# Side-chain swaps in a minibinder against a rhodanese-like protein

The target is a rhodanese-like domain-containing protein from Gammaproteobacteria.

Target sequence: MKIIGDDDVVFVDVREAGEITKNGKIRGAVHVPRGVLEFQIDPSSSMHNDVFSSGKKIIFYCASGGRSMLAAGVAAEMGLSDPVFLEGGFKAWEKAGGAIDRESE

Starting binder: QSAKDMFPEEDIKQYLYGLSAFKVSRATGKDFIELRALIEKEGDGLAEFLINQGLTLKEAFDIFYNAALKRYQ

Backbone model:
């Protein structure tokens, strides 16, 4: 069984930039603010983010899970294979002692 | 299960605006960023109405998207 980890999985942070500046993000996460999500998923868009065409497992997250659950739904509607979200979001990750990237650190 | 029971109203609105703007942009060739702003501004009343009807997320989206497509095509 392959552990969901470094090479095959990417966290996608759908929070606003100010939340990241204030609280940090999950280490290695790609920031895709909710307002541009669809354009970054769409492979025909000039704003496409290659993370969504990488074949990696996409785990969306937000502060507590609600926004990212809906983001995973959008991604599925747009054809991503098995997008999921992080239950409890950044708050649960932080409480569990998960690795965090901070902008000023 | 109704969308309102599952998600805060603002999160439902962002879902409706974003996915509708994407699909209308693809159908019409019009700019996504401009459409998203227009759909949010002009569709807020419809979004609130649909959210309060006890619709599932899919039902609310289908109605909202079709209205946006008619308006902006």

All structures and binding changes here are computed predictions, not measurements.

## Trial 1: Phe22→Leu

Binding-wise, the Phe22→Leu variant is predicted to be impaired. Phe22, on the binder's first helix, rests against the target's Glu38, Asp42 and Met78. With leucine, the model cannot place the binder reliably, which suggests that a smaller, branched side chain is a poor substitute for the ring.

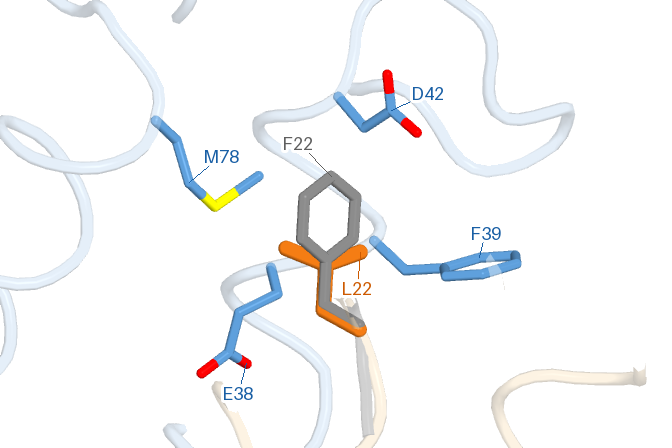
Phe22→Leu is overlaid on the earlier pose, with the old side chain gray, the new one orange, and target Glu38, Phe39, Asp42 and Met78 blue. These views use one predicted model apiece and draw its polar contacts as dashes; the text counts only contacts that most of the models share.

## Trial 2: Phe7→Met/Ile12→Trp

The Phe7→Met/Ile12→Trp variant is predicted to be a looser binder than the running best. Phe7, in a binder loop, covers the target's greasy Met69 and Leu70, while Ile12 on the first helix only grazes Leu70. No dependable complex emerges, and either swap could be responsible.

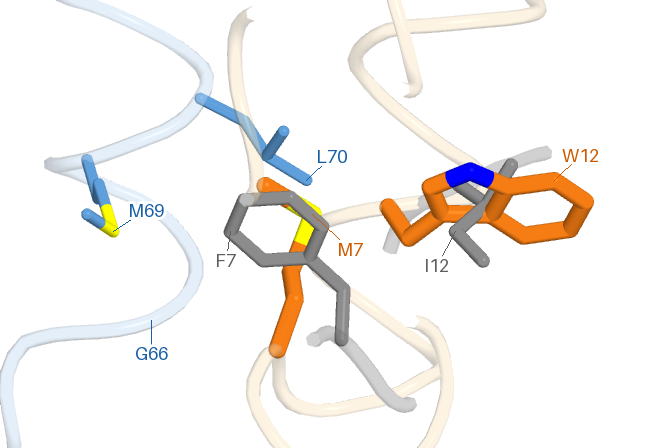
Phe7→Met/Ile12→Trp is overlaid on the earlier pose beside target Gly66, Met69 and Leu70.

## Trial 3: Phe7→Leu

With Phe7→Leu, the binder is expected to rank below the running best. Leucine keeps the position hydrophobic, yet the docking becomes uncertain. The target's Met69 and Leu70 seem to need a particular shape as well as a nonpolar partner.

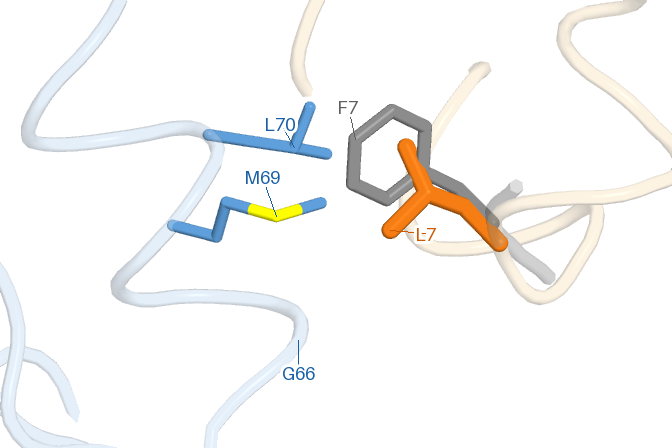
Phe7→Leu is shown with target Gly66, Met69 and Leu70.

## Trial 4: Phe7→Gly/Tyr15→Leu

Carrying Phe7→Gly/Tyr15→Leu, the binder is expected to bind worse than the running best. Tyr15, on the first helix, lies across the target's Leu70, Gly73 and Val74. The swaps strip both rings from around Leu70 and leave no trustworthy pose, though their effects cannot be separated.

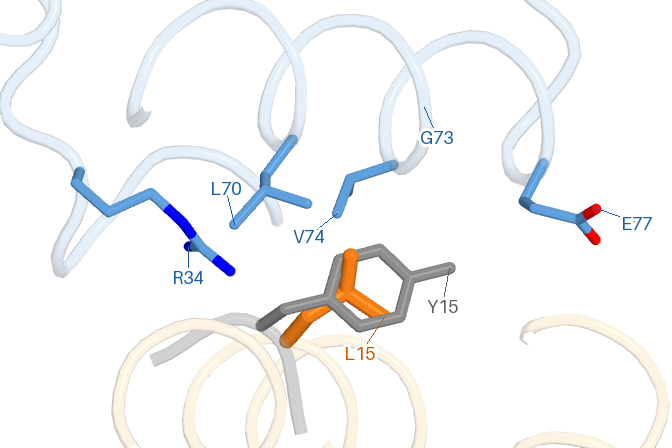
Tyr15→Leu is shown with target Arg34, Leu70, Gly73, Val74 and Glu77.

## Trial 5: Phe22→Tyr

Predicted affinity following Phe22→Tyr turns out much higher, and this variant becomes the running best. Tyrosine keeps contact with the target's Asp42 and Met78 but leaves Glu38. Binder Gln14 now leans on target Arg34, and binder Arg36 on target Phe39, while the salt bridge from binder Arg26 to Asp42 disappears.

A ring with a polar tip plausibly suits this border between greasy and acidic surface. No hydrogen bond from the hydroxyl appears, however, so the gain may reflect a wider resettling of the interface.

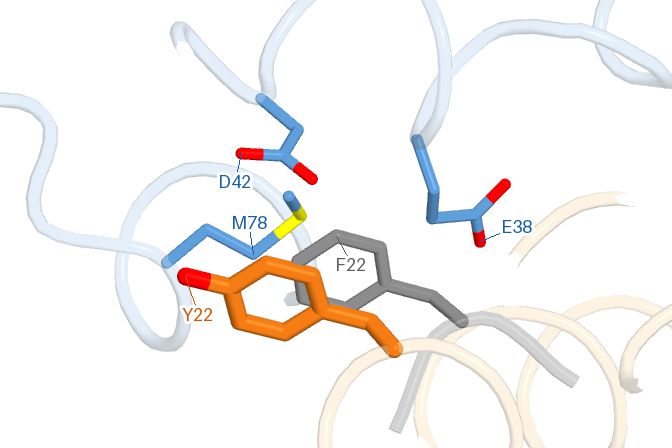
Phe22→Tyr is shown with target Glu38, Asp42 and Met78.

## Trial 6: Ser20→Ala

When Ser20→Ala is introduced into the running best, modelled binding is weakened. Neither residue at this first-helix position holds a lasting contact with the target. Binder Arg36 moves near the similarly positive target Arg34, but that is thin evidence for a cause.

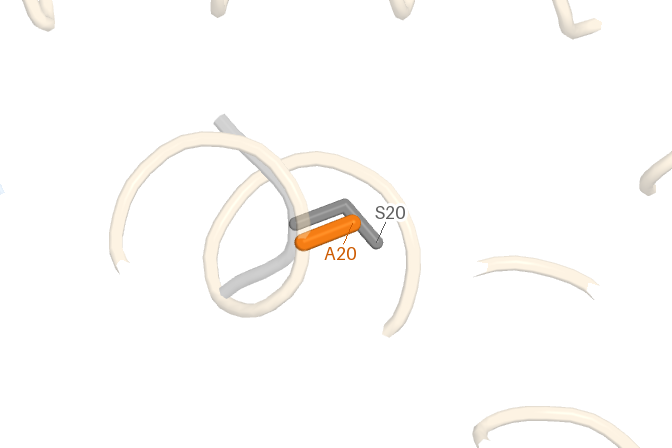
Ser20→Ala is shown, with no target residue close enough to draw.

## Trial 7: Tyr22→Lys/Ile33→Val

The Tyr22→Lys/Ile33→Val variant is severely impaired in predicted binding. Lysine might seem a good partner for the target's Asp42, but it removes the ring from Met78. Valine shortens Ile33, which meets target Phe39 from the binder's second helix. The model finds no convincing arrangement, and neither swap can be singled out.

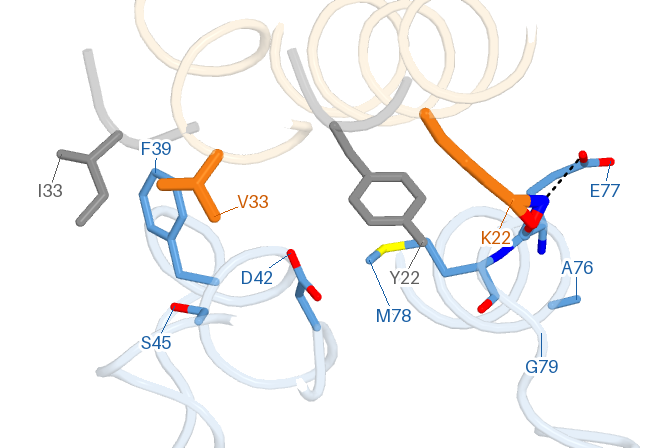
Tyr22→Lys/Ile33→Val is shown with target Phe39, Asp42, Ser45, Ala76, Glu77, Met78 and Gly79.

## Trial 8: Tyr22→His

Tyr22→His gives a predicted grip looser than that of the running best. Histidine still touches the target's Asp42 and Met78, and adds a hydrogen bond to Asp42. Binder Leu19 gains a backbone hydrogen bond to target Glu38, while binder Arg36 leaves target Phe39 and approaches Arg34. The new bonds apparently do not make up for a smaller, more polar ring and the lost packing.

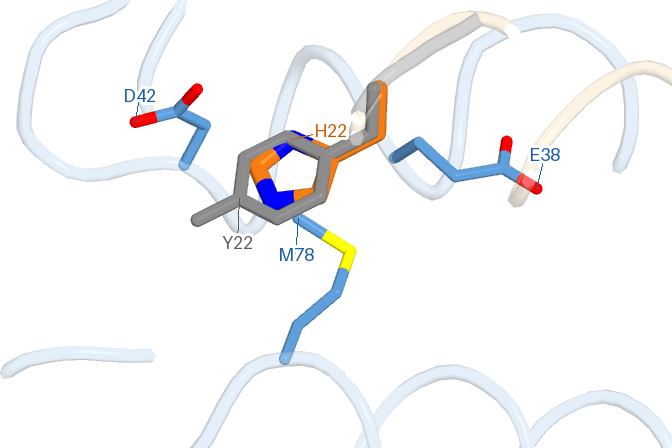
Tyr22→His is shown with target Glu38, Asp42 and Met78.

## Trial 9: Phe7→Gln/Ile33→Val

With Phe7→Gln/Ile33→Val, the binder is predicted to rank far below the running best, and its placement is unresolved. Glutamine offers a polar amide to the target's nonpolar Met69 and Leu70, and valine has less reach toward Phe39. Both could cost hydrophobic contact, in unknown shares.

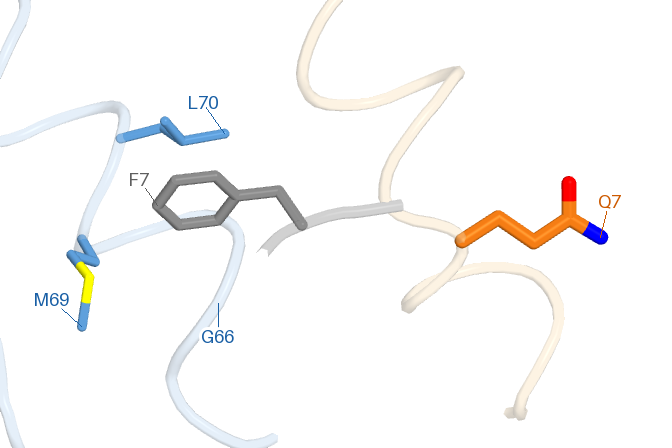
Phe7→Gln is overlaid on the earlier pose beside target Gly66, Met69 and Leu70.

## Trial 10: Tyr22→Ile/Leu57→Met

Carrying Tyr22→Ile/Leu57→Met, the binder is predicted to bind much worse than the running best. Leu57, on the third helix, only brushes the target's Leu70, whereas Tyr22 sits against Asp42 and Met78. No reliable pose results. Losing the ring is the likelier cause, given trial 1, but methionine may contribute.

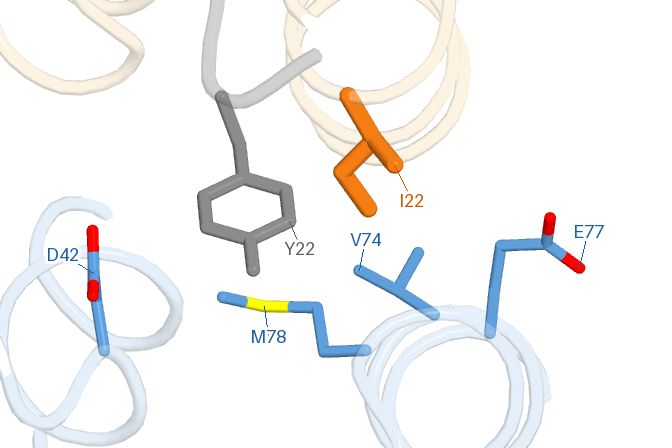
Tyr22→Ile is shown with target Asp42, Val74, Glu77 and Met78.

## Trial 11: Asp5→Glu

Computed affinity following Asp5→Glu turns out lower. This binder loop residue keeps its charge and has no stable target contact in either form. Binder Arg36 again nears target Arg34, but the contacts offer no clear explanation.

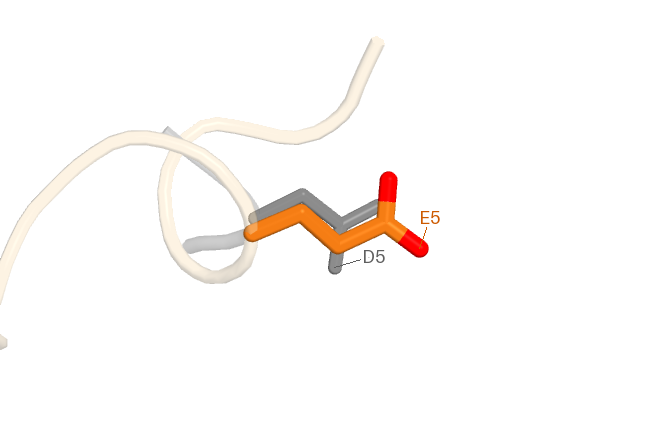
Asp5→Glu is shown, with no target residue near enough to include.

## Trial 12: Glu34→Ile

When Glu34→Ile is introduced, predicted binding improves, making this the running best. Position 34, on the binder's second helix, makes no sustained target contact before or after. Removing a negative charge might help against a target displaying Glu38 and Asp42, but the contacts do not account for the gain.

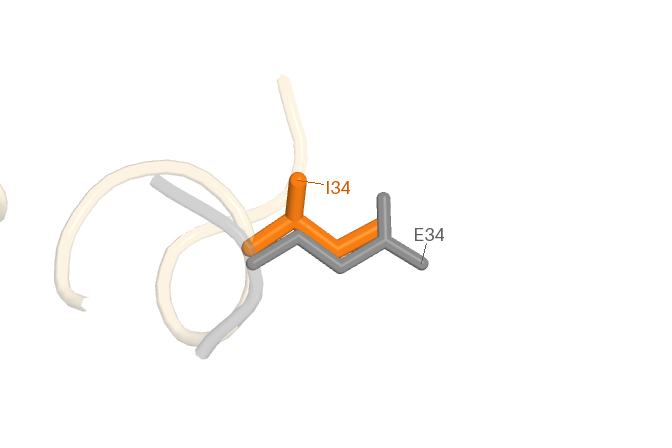
Glu34→Ile is shown, with no target residue within drawing range.

## Trial 13: Phe7→Ile

In modelled binding, the Phe7→Ile variant is greatly impaired. Isoleucine still reaches the target's Met69 and Leu70, although binder Phe32 loses touch with target Asp42. Touching the same residues need not mean fitting them equally well, and a branched chain probably cannot reproduce the ring's flat face.

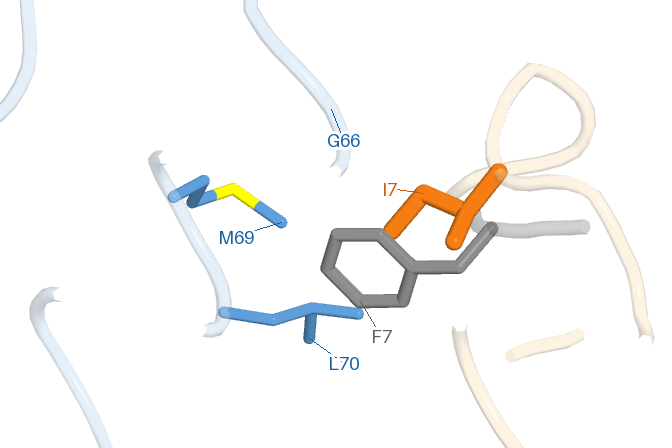
Phe7→Ile is shown with target Gly66, Met69 and Leu70.

## Trial 14: Leu19→Asp

The Leu19→Asp variant is predicted to be a far looser binder than the running best. Leu19, on the first helix, lies against the target's Glu77. Aspartate would put a negative charge by that acidic residue, and it also favors helices less than leucine does. Either could explain why the model no longer settles on a complex.

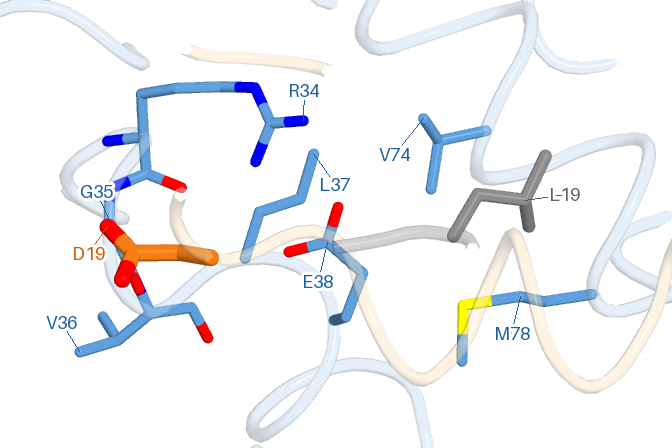
Leu19→Asp is overlaid on the earlier pose beside target Arg34, Gly35, Val36, Leu37, Glu38, Val74 and Met78.

## Trial 15: Phe7→Tyr

With Phe7→Tyr, the binder is expected to rank far below the running best. The ring still contacts the target's Met69 and Leu70, so the drop has no obvious source. The hydroxyl may be hard to accommodate on this nonpolar patch. The same swap is predicted to help at binder position 22, where the surroundings are partly polar.

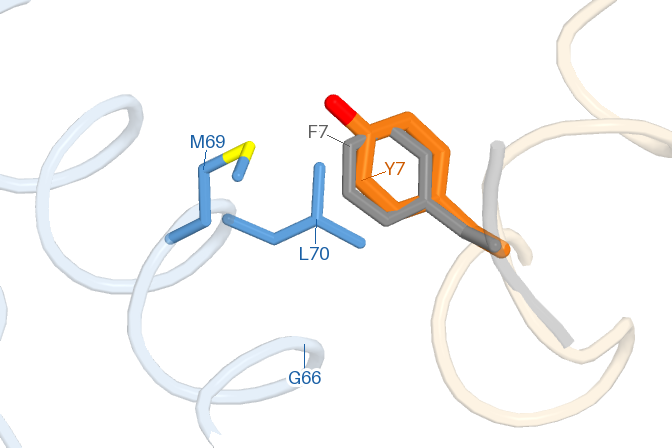
Phe7→Tyr is shown with target Gly66, Met69 and Leu70.

## Trial 16: Phe32→Met/Glu59→Gln

Carrying Phe32→Met/Glu59→Gln, the binder is expected to bind much better and becomes the running best. Met32, on the second helix, keeps phenylalanine's contacts with target Glu38, Phe39 and Asp42. Position 59, on the third helix, has no persistent target contact either way. Binder Ile33 now reaches target Met47, and binder Arg36 hydrogen-bonds to the backbone of target Gly35.

Flexible methionine may let the helix seat more closely, and glutamine removes another negative charge, but neither is tested alone. Arg36 also sits near target Arg34, so that pairing of like charges is evidently tolerable.

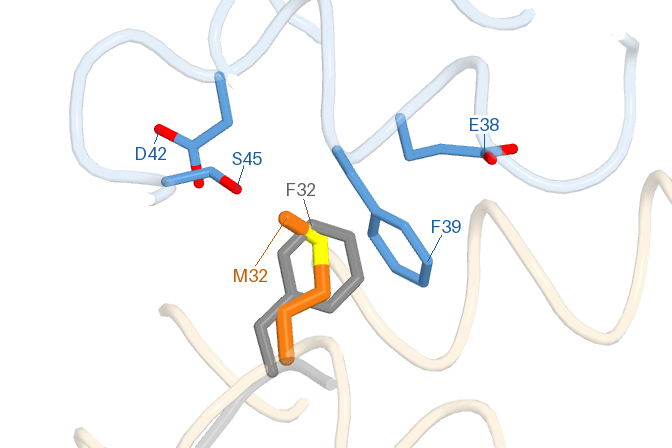
Phe32→Met is shown with target Glu38, Phe39, Asp42 and Ser45.

## Trial 17: Gly18→Glu

Predicted affinity following Gly18→Glu turns out much lower. On the first helix, Gly18 only skims the target's Arg34 and Glu38. Glutamate presses against both, forming a salt bridge with Arg34 but bringing its charge close to Glu38.

Binder Asp11 gains a backbone hydrogen bond to Arg34, while binder Gln14 loses both its bond and its packing there, and Tyr22 leaves target Asp42. Crowding and repulsion seem to outweigh the salt bridge.

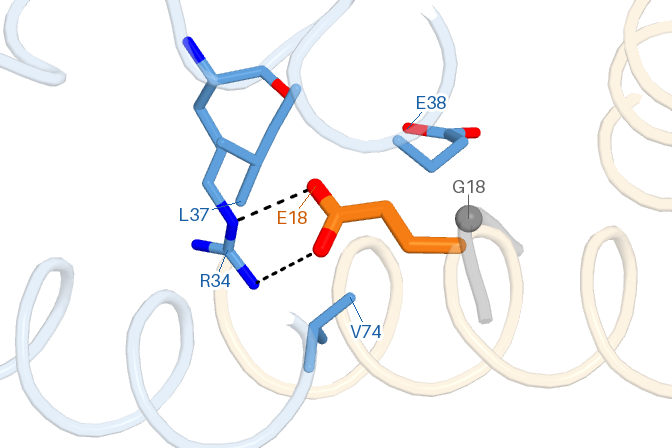
Gly18→Glu is shown with target Arg34, Leu37, Glu38 and Val74.

## Trial 18: Tyr15→Trp

When Tyr15→Trp is introduced into the running best, computed binding is weakened. Tyrosine spans the target's Leu70 and Val74, whereas tryptophan retains only Leu70. Binder Phe7 picks up target Gly66, and Tyr22 shifts from target Asp42 to Glu38. The bulkier ring may nudge the helix out of its preferred position.

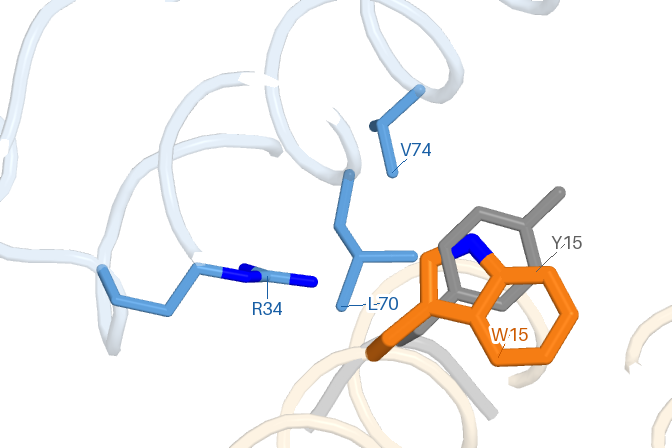
Tyr15→Trp is shown with target Arg34, Leu70 and Val74.

## The final design

The best design overall comes from trial 16. It carries Phe22→Tyr/Phe32→Met/Glu34→Ile/Glu59→Gln and is predicted to bind far better than the start, with a confidently modelled interface.

Final binder: QSAKDMFPEEDIKQYLYGLSAYKVSRATGKDMIILRALIEKEGDGLAEFLINQGLTLKQAFDIFYNAALKRYQ

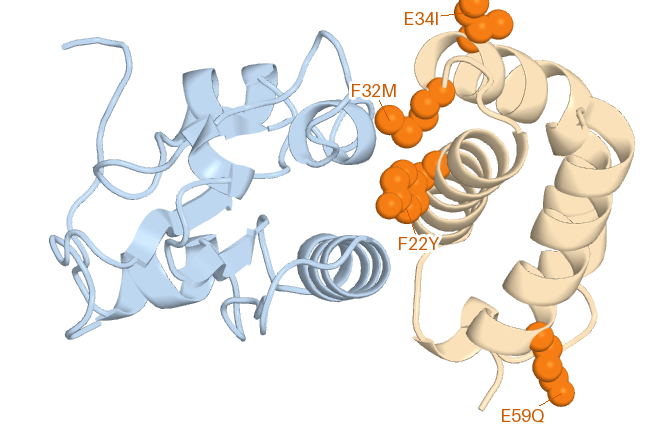
The final complex shows the target in pale blue and the binder in pale orange, with side chains that differ from the start as orange spheres.

## What this target wants from a binder

The predictions favor three aromatic anchors on the binder. Phe7 covers target Met69 and Leu70, and leucine, isoleucine and even tyrosine all do worse there. Tyr15 spans target Leu70 and Val74 better than tryptophan does. Tyr22 meets target Asp42 and Met78, where it outperforms phenylalanine and histidine, and every variant without a ring loses ground.

Along the binder's first helix, the predictions favor glycine at 18 and leucine at 19 over acidic residues, which would face target Glu38 and Glu77. The final model also has binder Gln14 making a backbone hydrogen bond to target Arg34, and binder Lys23 forming a salt bridge with Glu77, though neither position is varied.

On the binder's second helix, Met32, Ile33 and Arg36 gather around target Phe39. Methionine at 32 is supported only together with Gln59, and valine at 33 appears only in unfavorable pairs. Away from the interface, Ile34 is favored over glutamate, while Asp5 and Ser20 are best retained, for reasons the contacts leave open.

Above all, the predictions argue against resizing the aromatic anchors, placing acids opposite the target's acids, or giving up well-fitted packing to gain a hydrogen bond or salt bridge.